# Nanobody design against methylated-DNA--[protein]-cysteine S-methyltransferase

The target is a bacterial methylated-DNA--[protein]-cysteine S-methyltransferase.

Target sequence: MNTQIHFGFFKSSLGLVAVAASARGVCSITLGDSAAALARDLGQRFREARLTRDDAKLRRELDAVAAFIDDPARGLDLPLDLVGTDFQRRVWRALREIPAGETLSYAEVARRIDAPKSFRAVAQACGANRIALAIPCHRVVRGDGGISGYRWGVDRKRVLLEREARS

Starting nanobody (the binder), numbered sequentially along the chain: QVQLVESGGGSVQAGGSLRLSCAASGYNFSRGFVAWFRQAPGKGDERVAVIIPRIRSTNYADSVKGRFTISQDNAKNTVYLQMNSLKPEDTALYYCASPDPRSGGRGKPNWGQGTQVTVSS

Modelled complex:
Amino acid sequence: MNTQIHFGFFKSSLGLVAVAASARGVCSITLGDSAAALARDLGQRFREARLTRDDAKLRRELDAVAAFIDDPARGLDLPLDLVGTDFQRRVWRALREIPAGETLSYAEVARRIDAPKSFRAVAQACGANRIALAIPCHRVVRGDGGISGYRWGVDRKRVLLEREARS
Amino acid sequence: QVQLVESGGGSVQAGGSLRLSCAASGYNFSRGFVAWFRQAPGKGDERVAVIIPRIRSTNYADSVKGRFTISQDNAKNTVYLQMNSLKPEDTALYYCASPDPRSGGRGKPNWGQGTQVTVSS
């Protein structure tokens, strides 16, 4: 049975945002500069799914993500369809507990999931995140105080963190 | 409970300097941000400076840029606002804010009570 995924776009202060959802919930949030590139990335990520653009079907999800980008203090509590290893899901759950305006190091996340020696694997799980914002991997940084990489660009990570400090 | 205590306010002539302190208990500033706000008589709150220690980010309102400097001392869990070249327009109640750990991830700030700064002509 082919999984049906609907997706939509909106323009934000952080560029174009793509939101995709299955029947189980939001399965992808990505940021970029080109709708064609974002749609291609969805197609590559979900090769076995039927992808249909339908902004109207996703109106509530698109509005929620847009509101979060403008005011992160309001939070982003969308039903998520998480696909990943058991370890990845443990990491992503721990990330969701980091409040807006706070950060953790990769080592601190590793300690929170009771795997204190696994900080490199935590970093890999952060990089494997398919759902920007709702799984807030932008809130995880290096322990030495440097801003680390971000799948959707270091500049967007810095803006998100600075905006979360304004709330 | 998080408590924020501001100090260092007072009266100064225009062109003078003051250094404000924001000391925290119950919250480690290194995990979050610290912001300085001010409220002038009859006006709304203005965010004048923010520091995010872990990513070494500072940001200033245009009205104070070049004159104010935010800094931190992690050993004392204290954030400072150095205010130079003060103007009468800088007269306000100055207070700091940080994330409230009780907010459940919503990022609502916790506030201090403030310290008064008065700049005379």

All structures and binding effects described here are computed, and none has been measured.

## Step 1: Arg102 to Ser and Gly104 to Arg

Both swaps fall in the binder's CDR3, where neither Arg102 nor Gly104 has a stable contact with the target. Together they are expected to enhance affinity, and the variant becomes the best design so far.

Neither new residue makes a stable contact at this stage, so the contacts do not explain the gain. Moving a positive charge and replacing a flexible glycine may change how the loop sits, but the two effects cannot be separated.

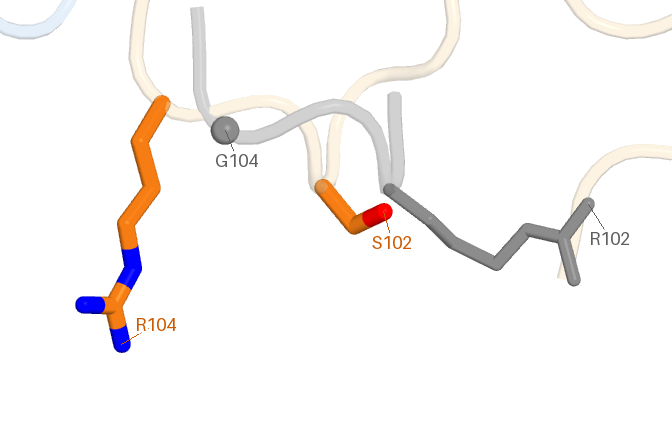
Arg102 to Ser and Gly104 to Arg, with old side chains in gray and new ones in orange; target residues, blue in the close-ups, are too distant to appear here. In every panel, a dashed line is a polar contact in that particular model; the description keeps to bonds found in a majority of the models.

## Step 2: Gly107 to Glu

The binder's Gly107, also in CDR3, has no lasting contact with the target. The predicted effect of glutamate here is negative, and glycine stays.

Glu107 finds no partner either. The contacts leave the loss unexplained, though the loop may need glycine's flexibility or tolerate a negative charge poorly.

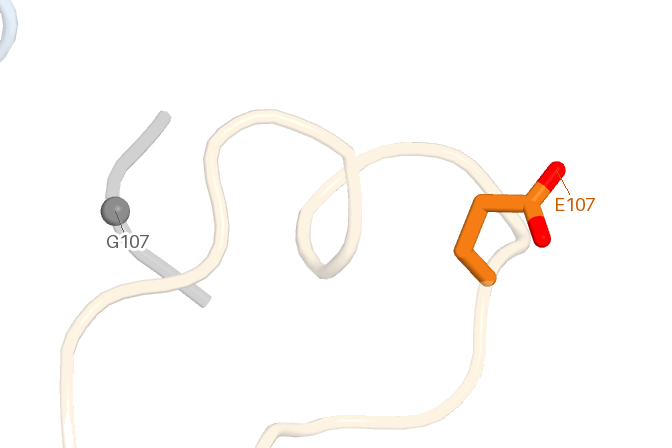
Gly107 to Glu, with the old binder laid onto the new pose and no target residue near enough to draw.

## Step 3: Arg31 to Thr

In CDR1, the binder's Arg31 forms a backbone-to-backbone hydrogen bond with the target's Thr103 and lies near the like-charged target Arg112. Threonine is expected to reduce affinity sharply, so the swap is dropped.

The variant cannot be placed reliably on the target. Although threonine removes a possible repulsion, its short, branched side chain may disturb the local shape that allows the backbones to pair.

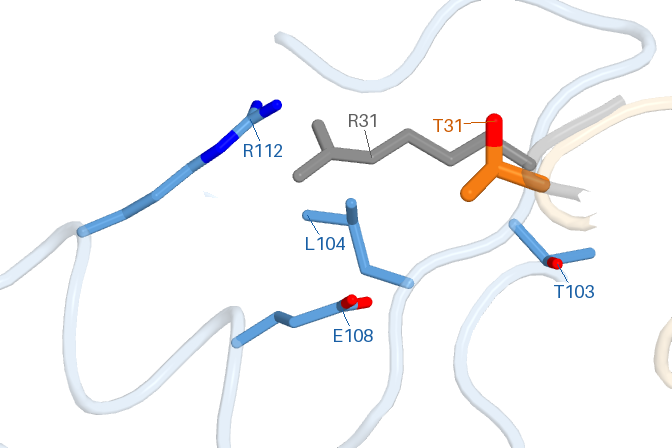
Arg31 to Thr, shown with target Thr103, Leu104, Glu108 and Arg112.

## Step 4: Tyr27 to Arg and Arg106 to Pro

The binder's Tyr27 in CDR1 grazes the target's Glu102, while Arg106 in CDR3 lightly touches target Ala73 and Gly75. The predicted effect is strongly negative, and neither swap is kept.

No dependable binding position emerges. Proline restricts the backbone and cannot donate a hydrogen bond, which could distort CDR3, but losing the aromatic ring at position 27 might matter just as much.

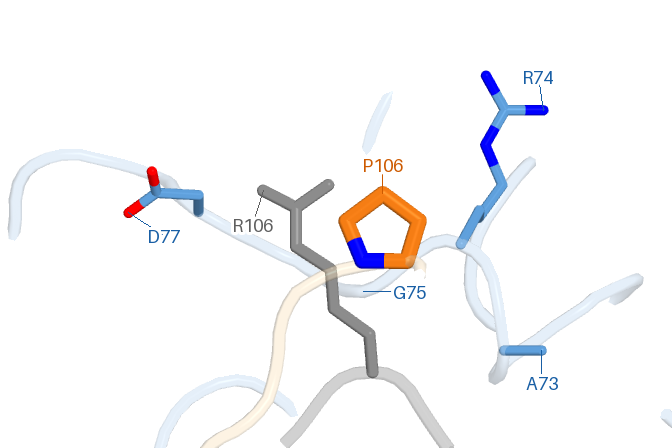
Arg106 to Pro, with the variant laid onto the earlier design's pose beside target Ala73, Arg74, Gly75 and Asp77.

## Step 5: Ile52 to Ala and Gly105 to Asp

The binder's Ile52 in CDR2 rests against Glu162 and Ala165 on a target helix. Gly105 in CDR3 skims the target's Pro99 and Ala100. This pair is expected to reduce affinity greatly and is discarded.

The modelled complex becomes uncertain. Alanine probably leaves a gap against the helix, and aspartate may add an unpaired charge beside nonpolar residues. Either could be responsible.

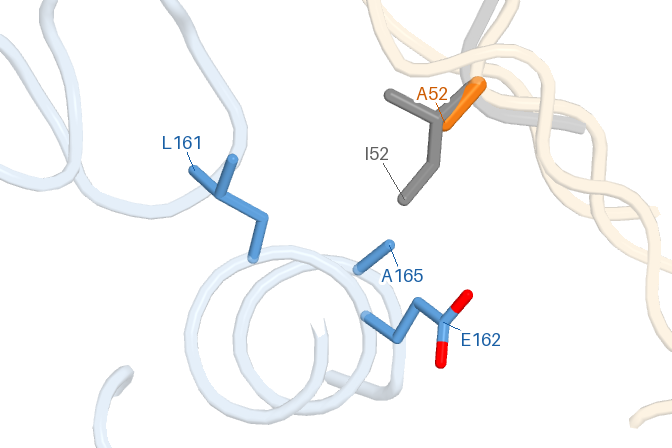
Ile52 to Ala, with the variant laid onto the earlier design's pose near target Leu161, Glu162 and Ala165.

## Step 6: Asn28 to Asp

The binder's Asn28 sits in CDR1 without a stable target contact. With aspartate, predicted affinity is essentially unchanged, and the best design so far keeps asparagine.

Asp28 also stays clear of the target, which probably explains why this similarly sized residue is tolerated despite its charge.

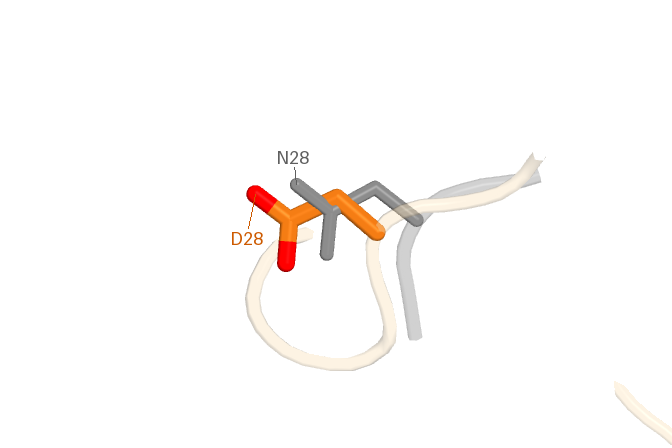
Asn28 to Asp, with no target residue close enough to show.

## Step 7: Phe33 to Trp and Gly105 to Lys

The binder's Phe33 in CDR1 lies against the target's Gly101 and Ala165 and shares a backbone hydrogen bond with Gly101. Gly105 lightly touches target Pro99 and Ala100. The predicted effect is about neutral, and the swaps are not carried forward.

Trp33 preserves the packing but loses the hydrogen bond, and Lys105 has no stable contact. Elsewhere, binder Arg31 gains a hydrogen bond from its backbone to target Thr103, and binder Arg106 settles against target Ala73. A larger aromatic ring seems acceptable at position 33, although gains and losses may be cancelling.

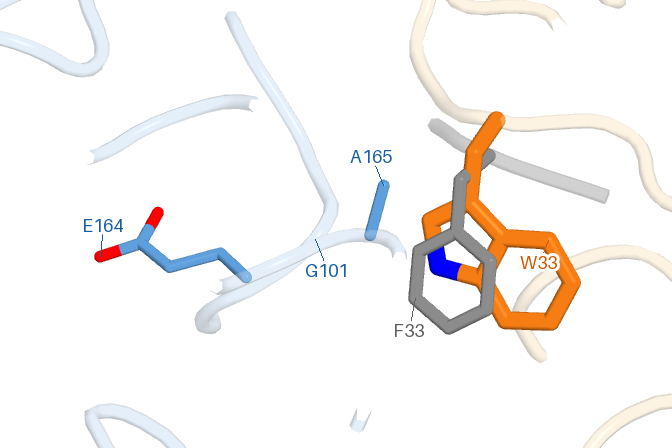
Phe33 to Trp, shown with target Gly101, Glu164 and Ala165.

## Step 8: Pro53 to Ser

The binder's Pro53 lies in CDR2 and has no persistent contact with the target. Serine is expected to enhance affinity, making this the new best design so far.

Ser53 makes no stable contact itself, but other binder residues do. Tyr27 now hydrogen-bonds to target Glu102, and Arg106 gains a hydrogen bond to the backbone of target Arg74 and a salt bridge with Asp77. The framework's Arg47 also loses a close approach of like charges with target Arg166. Removing the rigid proline may let the whole binder settle into a better fit.

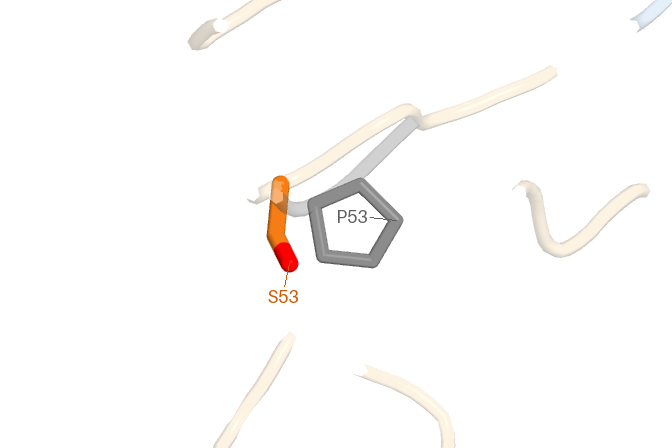
Pro53 to Ser, with no target residue within drawing range.

## Step 9: Val50 to Ala and Gly105 to Phe

The binder's Val50 in CDR2 just reaches the target's Ala165, and Gly105 now brushes target Pro72, Ala73, Pro99 and Ala100. The predicted effect is strongly negative, so both original residues remain.

The variant has no convincing placement. A rigid ring at position 105 may crowd the target where a flexible lysine could turn away, or alanine at position 50 may weaken support for CDR2. The pairing leaves the cause open.

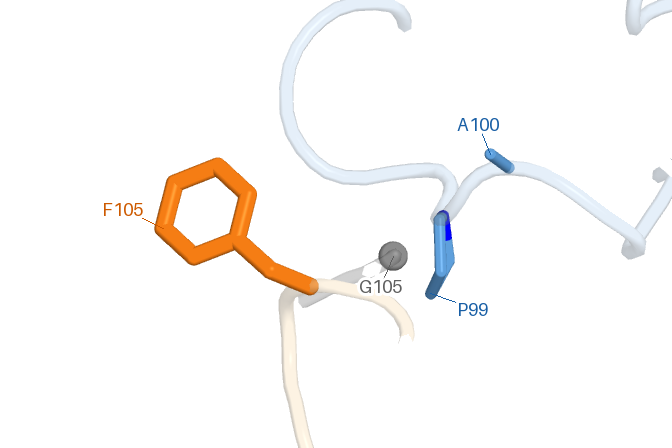
Gly105 to Phe, shown with target Pro99 and Ala100.

## Step 10: Phe33 to Leu

The binder's Phe33 still contacts target Gly101 and Ala165 and pairs with the Gly101 backbone. Leucine is expected to reduce affinity by a wide margin and is not adopted.

No reliable complex is found. Since tryptophan is tolerated in step 7, hydrophobicity alone seems insufficient. Glycine and alanine leave a shallow surface that a broad, flat ring probably covers better than a branched chain.

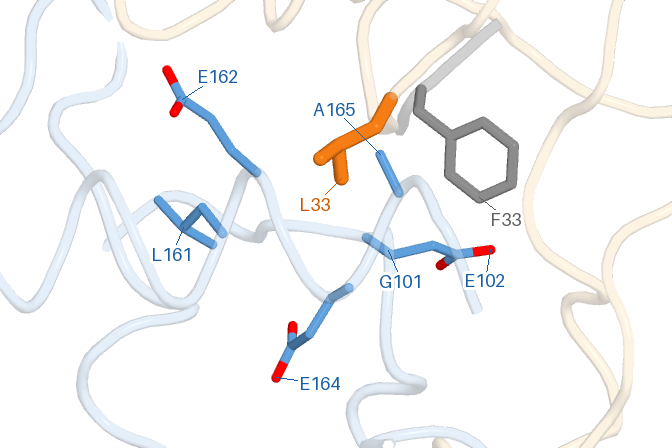
Phe33 to Leu, shown with target Gly101, Glu102, Leu161, Glu162, Glu164 and Ala165.

## Step 11: Arg31 to Thr in the Ser53 design

In the best design so far, binder Arg31 has a salt bridge with target Glu102, alongside its backbone bond to Thr103 and its proximity to Arg112. The predicted effect of threonine is again strongly negative, and arginine stays.

Once more the binder's position is unresolved. Threonine cannot replace the salt bridge, but step 3 shows a large loss even without that bridge, so arginine probably helps shape this contact too.

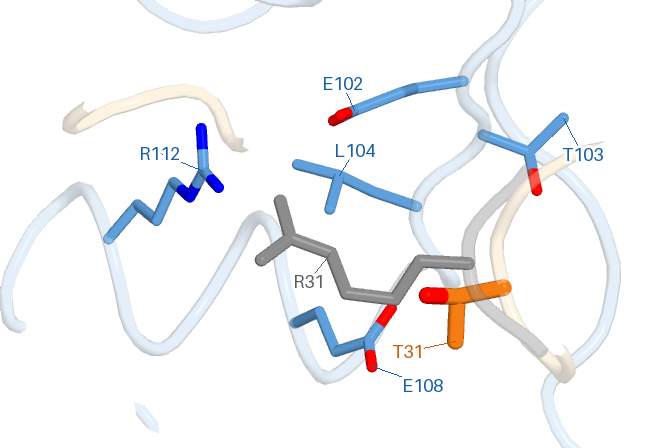
Arg31 to Thr, with the variant laid onto the earlier design's pose beside target Glu102, Thr103, Leu104, Glu108 and Arg112.

## Step 12: Phe33 to Ser and Ile55 to Met

Binder Phe33 covers target Gly101 and Ala165. In CDR2, Ile55 nestles against target Ile147 and Leu161, and its backbone hydrogen-bonds to Arg158. The swaps are expected to reduce affinity severely and are set aside.

The variant lacks a trustworthy binding position. Given the leucine result, losing the ring at position 33 could be enough, so this step says little about methionine at position 55.

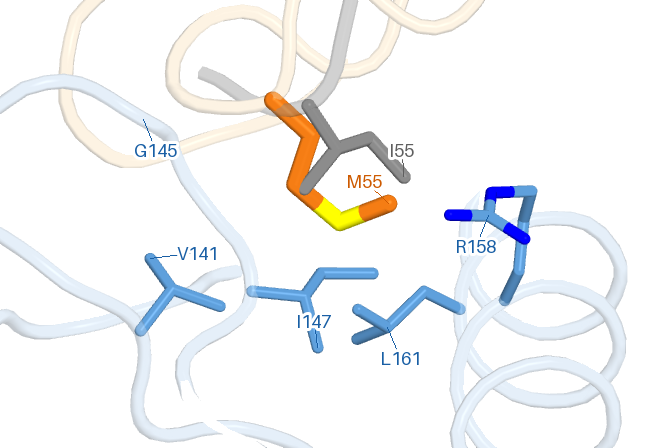
Ile55 to Met, shown with target Val141, Gly145, Ile147, Arg158 and Leu161.

## Step 13: Asn59 to Ser

The binder's Asn59 in CDR2 makes only glancing contact with target Glu162 and Arg166. Serine leaves predicted affinity about where it is, and the swap is not kept.

The shorter Ser59 has no stable contact, suggesting that those peripheral touches contribute little.

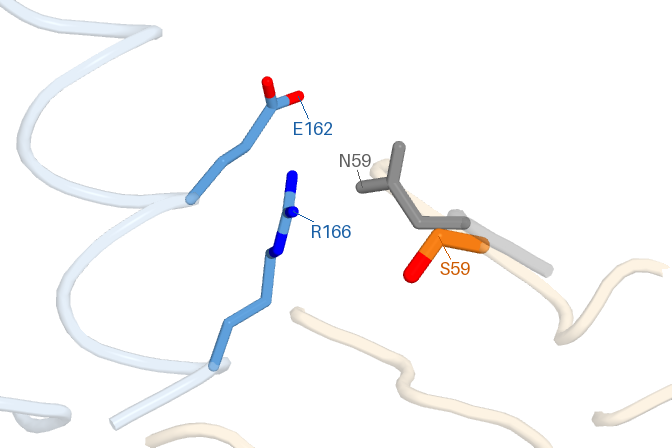
Asn59 to Ser, shown with target Glu162 and Arg166.

## Step 14: Arg54 to Leu

The binder's Arg54 in CDR2 hydrogen-bonds to both the backbone and side chain of target Thr103, forms a salt bridge with Glu108 and leans on Val141. Leucine has a large negative predicted effect, so arginine is retained.

The complex can no longer be modelled with confidence. Leucine could offer nonpolar contact, but it lacks the reach, charge and hydrogen-bond donors that this site appears to need.

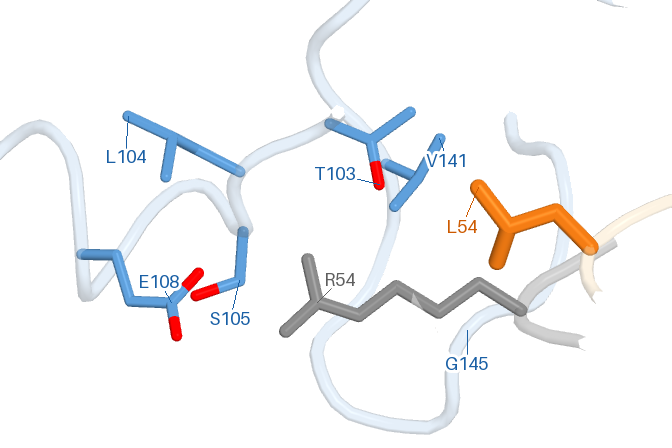
Arg54 to Leu, shown with target Thr103, Leu104, Ser105, Glu108, Val141 and Gly145.

## Step 15: Pro109 to Lys

The binder's Pro109 in CDR3 has no stable contact with the target. Lysine is expected to enhance affinity greatly, and the variant becomes the best design so far.

Lys109 hydrogen-bonds to the backbone of target Ser167. Binder Arg31 also presses against target Glu102, and binder Arg106 gains a backbone-to-backbone hydrogen bond with target Ala100. The gain likely combines lysine's reach with a loop freed from proline's constraint.

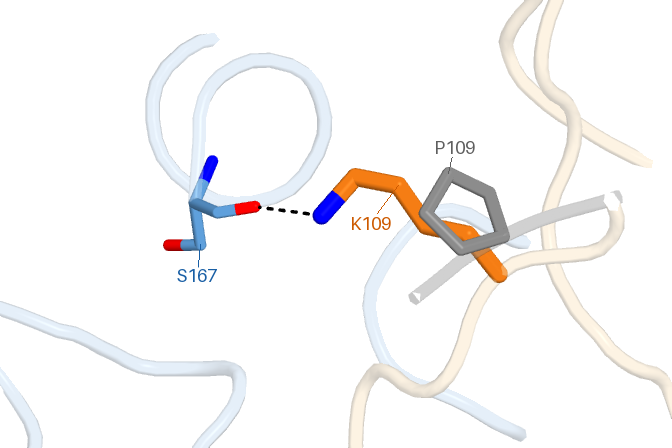
Pro109 to Lys, shown with target Ser167.

## Step 16: Val50 to Met

The binder's Val50 touches target Ala165 only lightly. The predicted effect of methionine is negative, and valine stays.

Met50 makes fuller contact with Ala165, while binder Arg47 shifts its hydrogen bond from the backbone of target Arg166 to that of Ala165. The extra bulk may nudge the helix contact out of its preferred alignment.

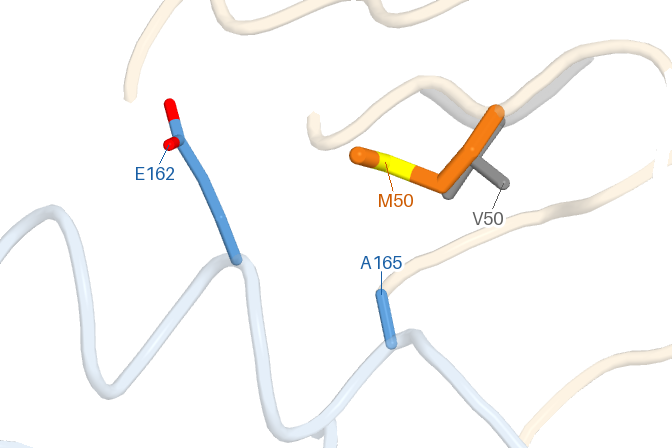
Val50 to Met, shown with target Glu162 and Ala165.

## The resulting design

The best design overall comes from step 15 and carries Pro53 to Ser, Arg102 to Ser, Gly104 to Arg and Pro109 to Lys. Its predicted affinity is far better than the starting design's, and its interface is modelled confidently.

Final sequence: QVQLVESGGGSVQAGGSLRLSCAASGYNFSRGFVAWFRQAPGKGDERVAVIISRIRSTNYADSVKGRFTISQDNAKNTVYLQMNSLKPEDTALYYCASPDPSSRGRGKKNWGQGTQVTVSS

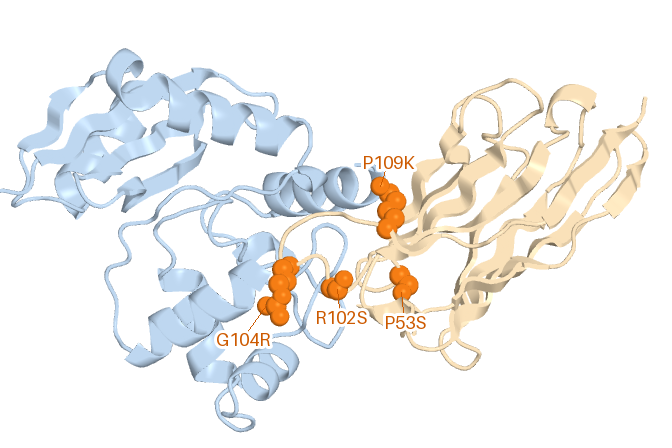
The whole final complex, with the target in pale blue, the binder in pale orange and side chains that differ from the start as orange spheres.

## What this target wants from a binder

The predictions favor a binder that grips the target loop around Gly101 to Thr103 and the helix bearing Ala165. The clearest preferences are for an aromatic ring at binder position 33 and arginines at 31 and 54, which pair with target Glu102 and Glu108. Binder Ile52 and Ile55 supply nonpolar packing, while Tyr27, Arg47 and Ser57 add hydrogen bonds, though none of these is tested alone.

In CDR3, the predictions favor long, positive side chains. In the final model, binder Arg104 pairs with target Glu97, Arg106 with Asp77, and Lys109 with the Ser167 backbone. Binder Gly105 and Gly107 bond through their backbones, and serine at 53 and lysine at 109 both improve on proline.

Swaps to avoid, as modelled, are a nonaromatic residue at binder position 33, threonine at 31, leucine at 54, glutamate at 107 and methionine at 50. Positions 28 and 59 appear to tolerate modest changes.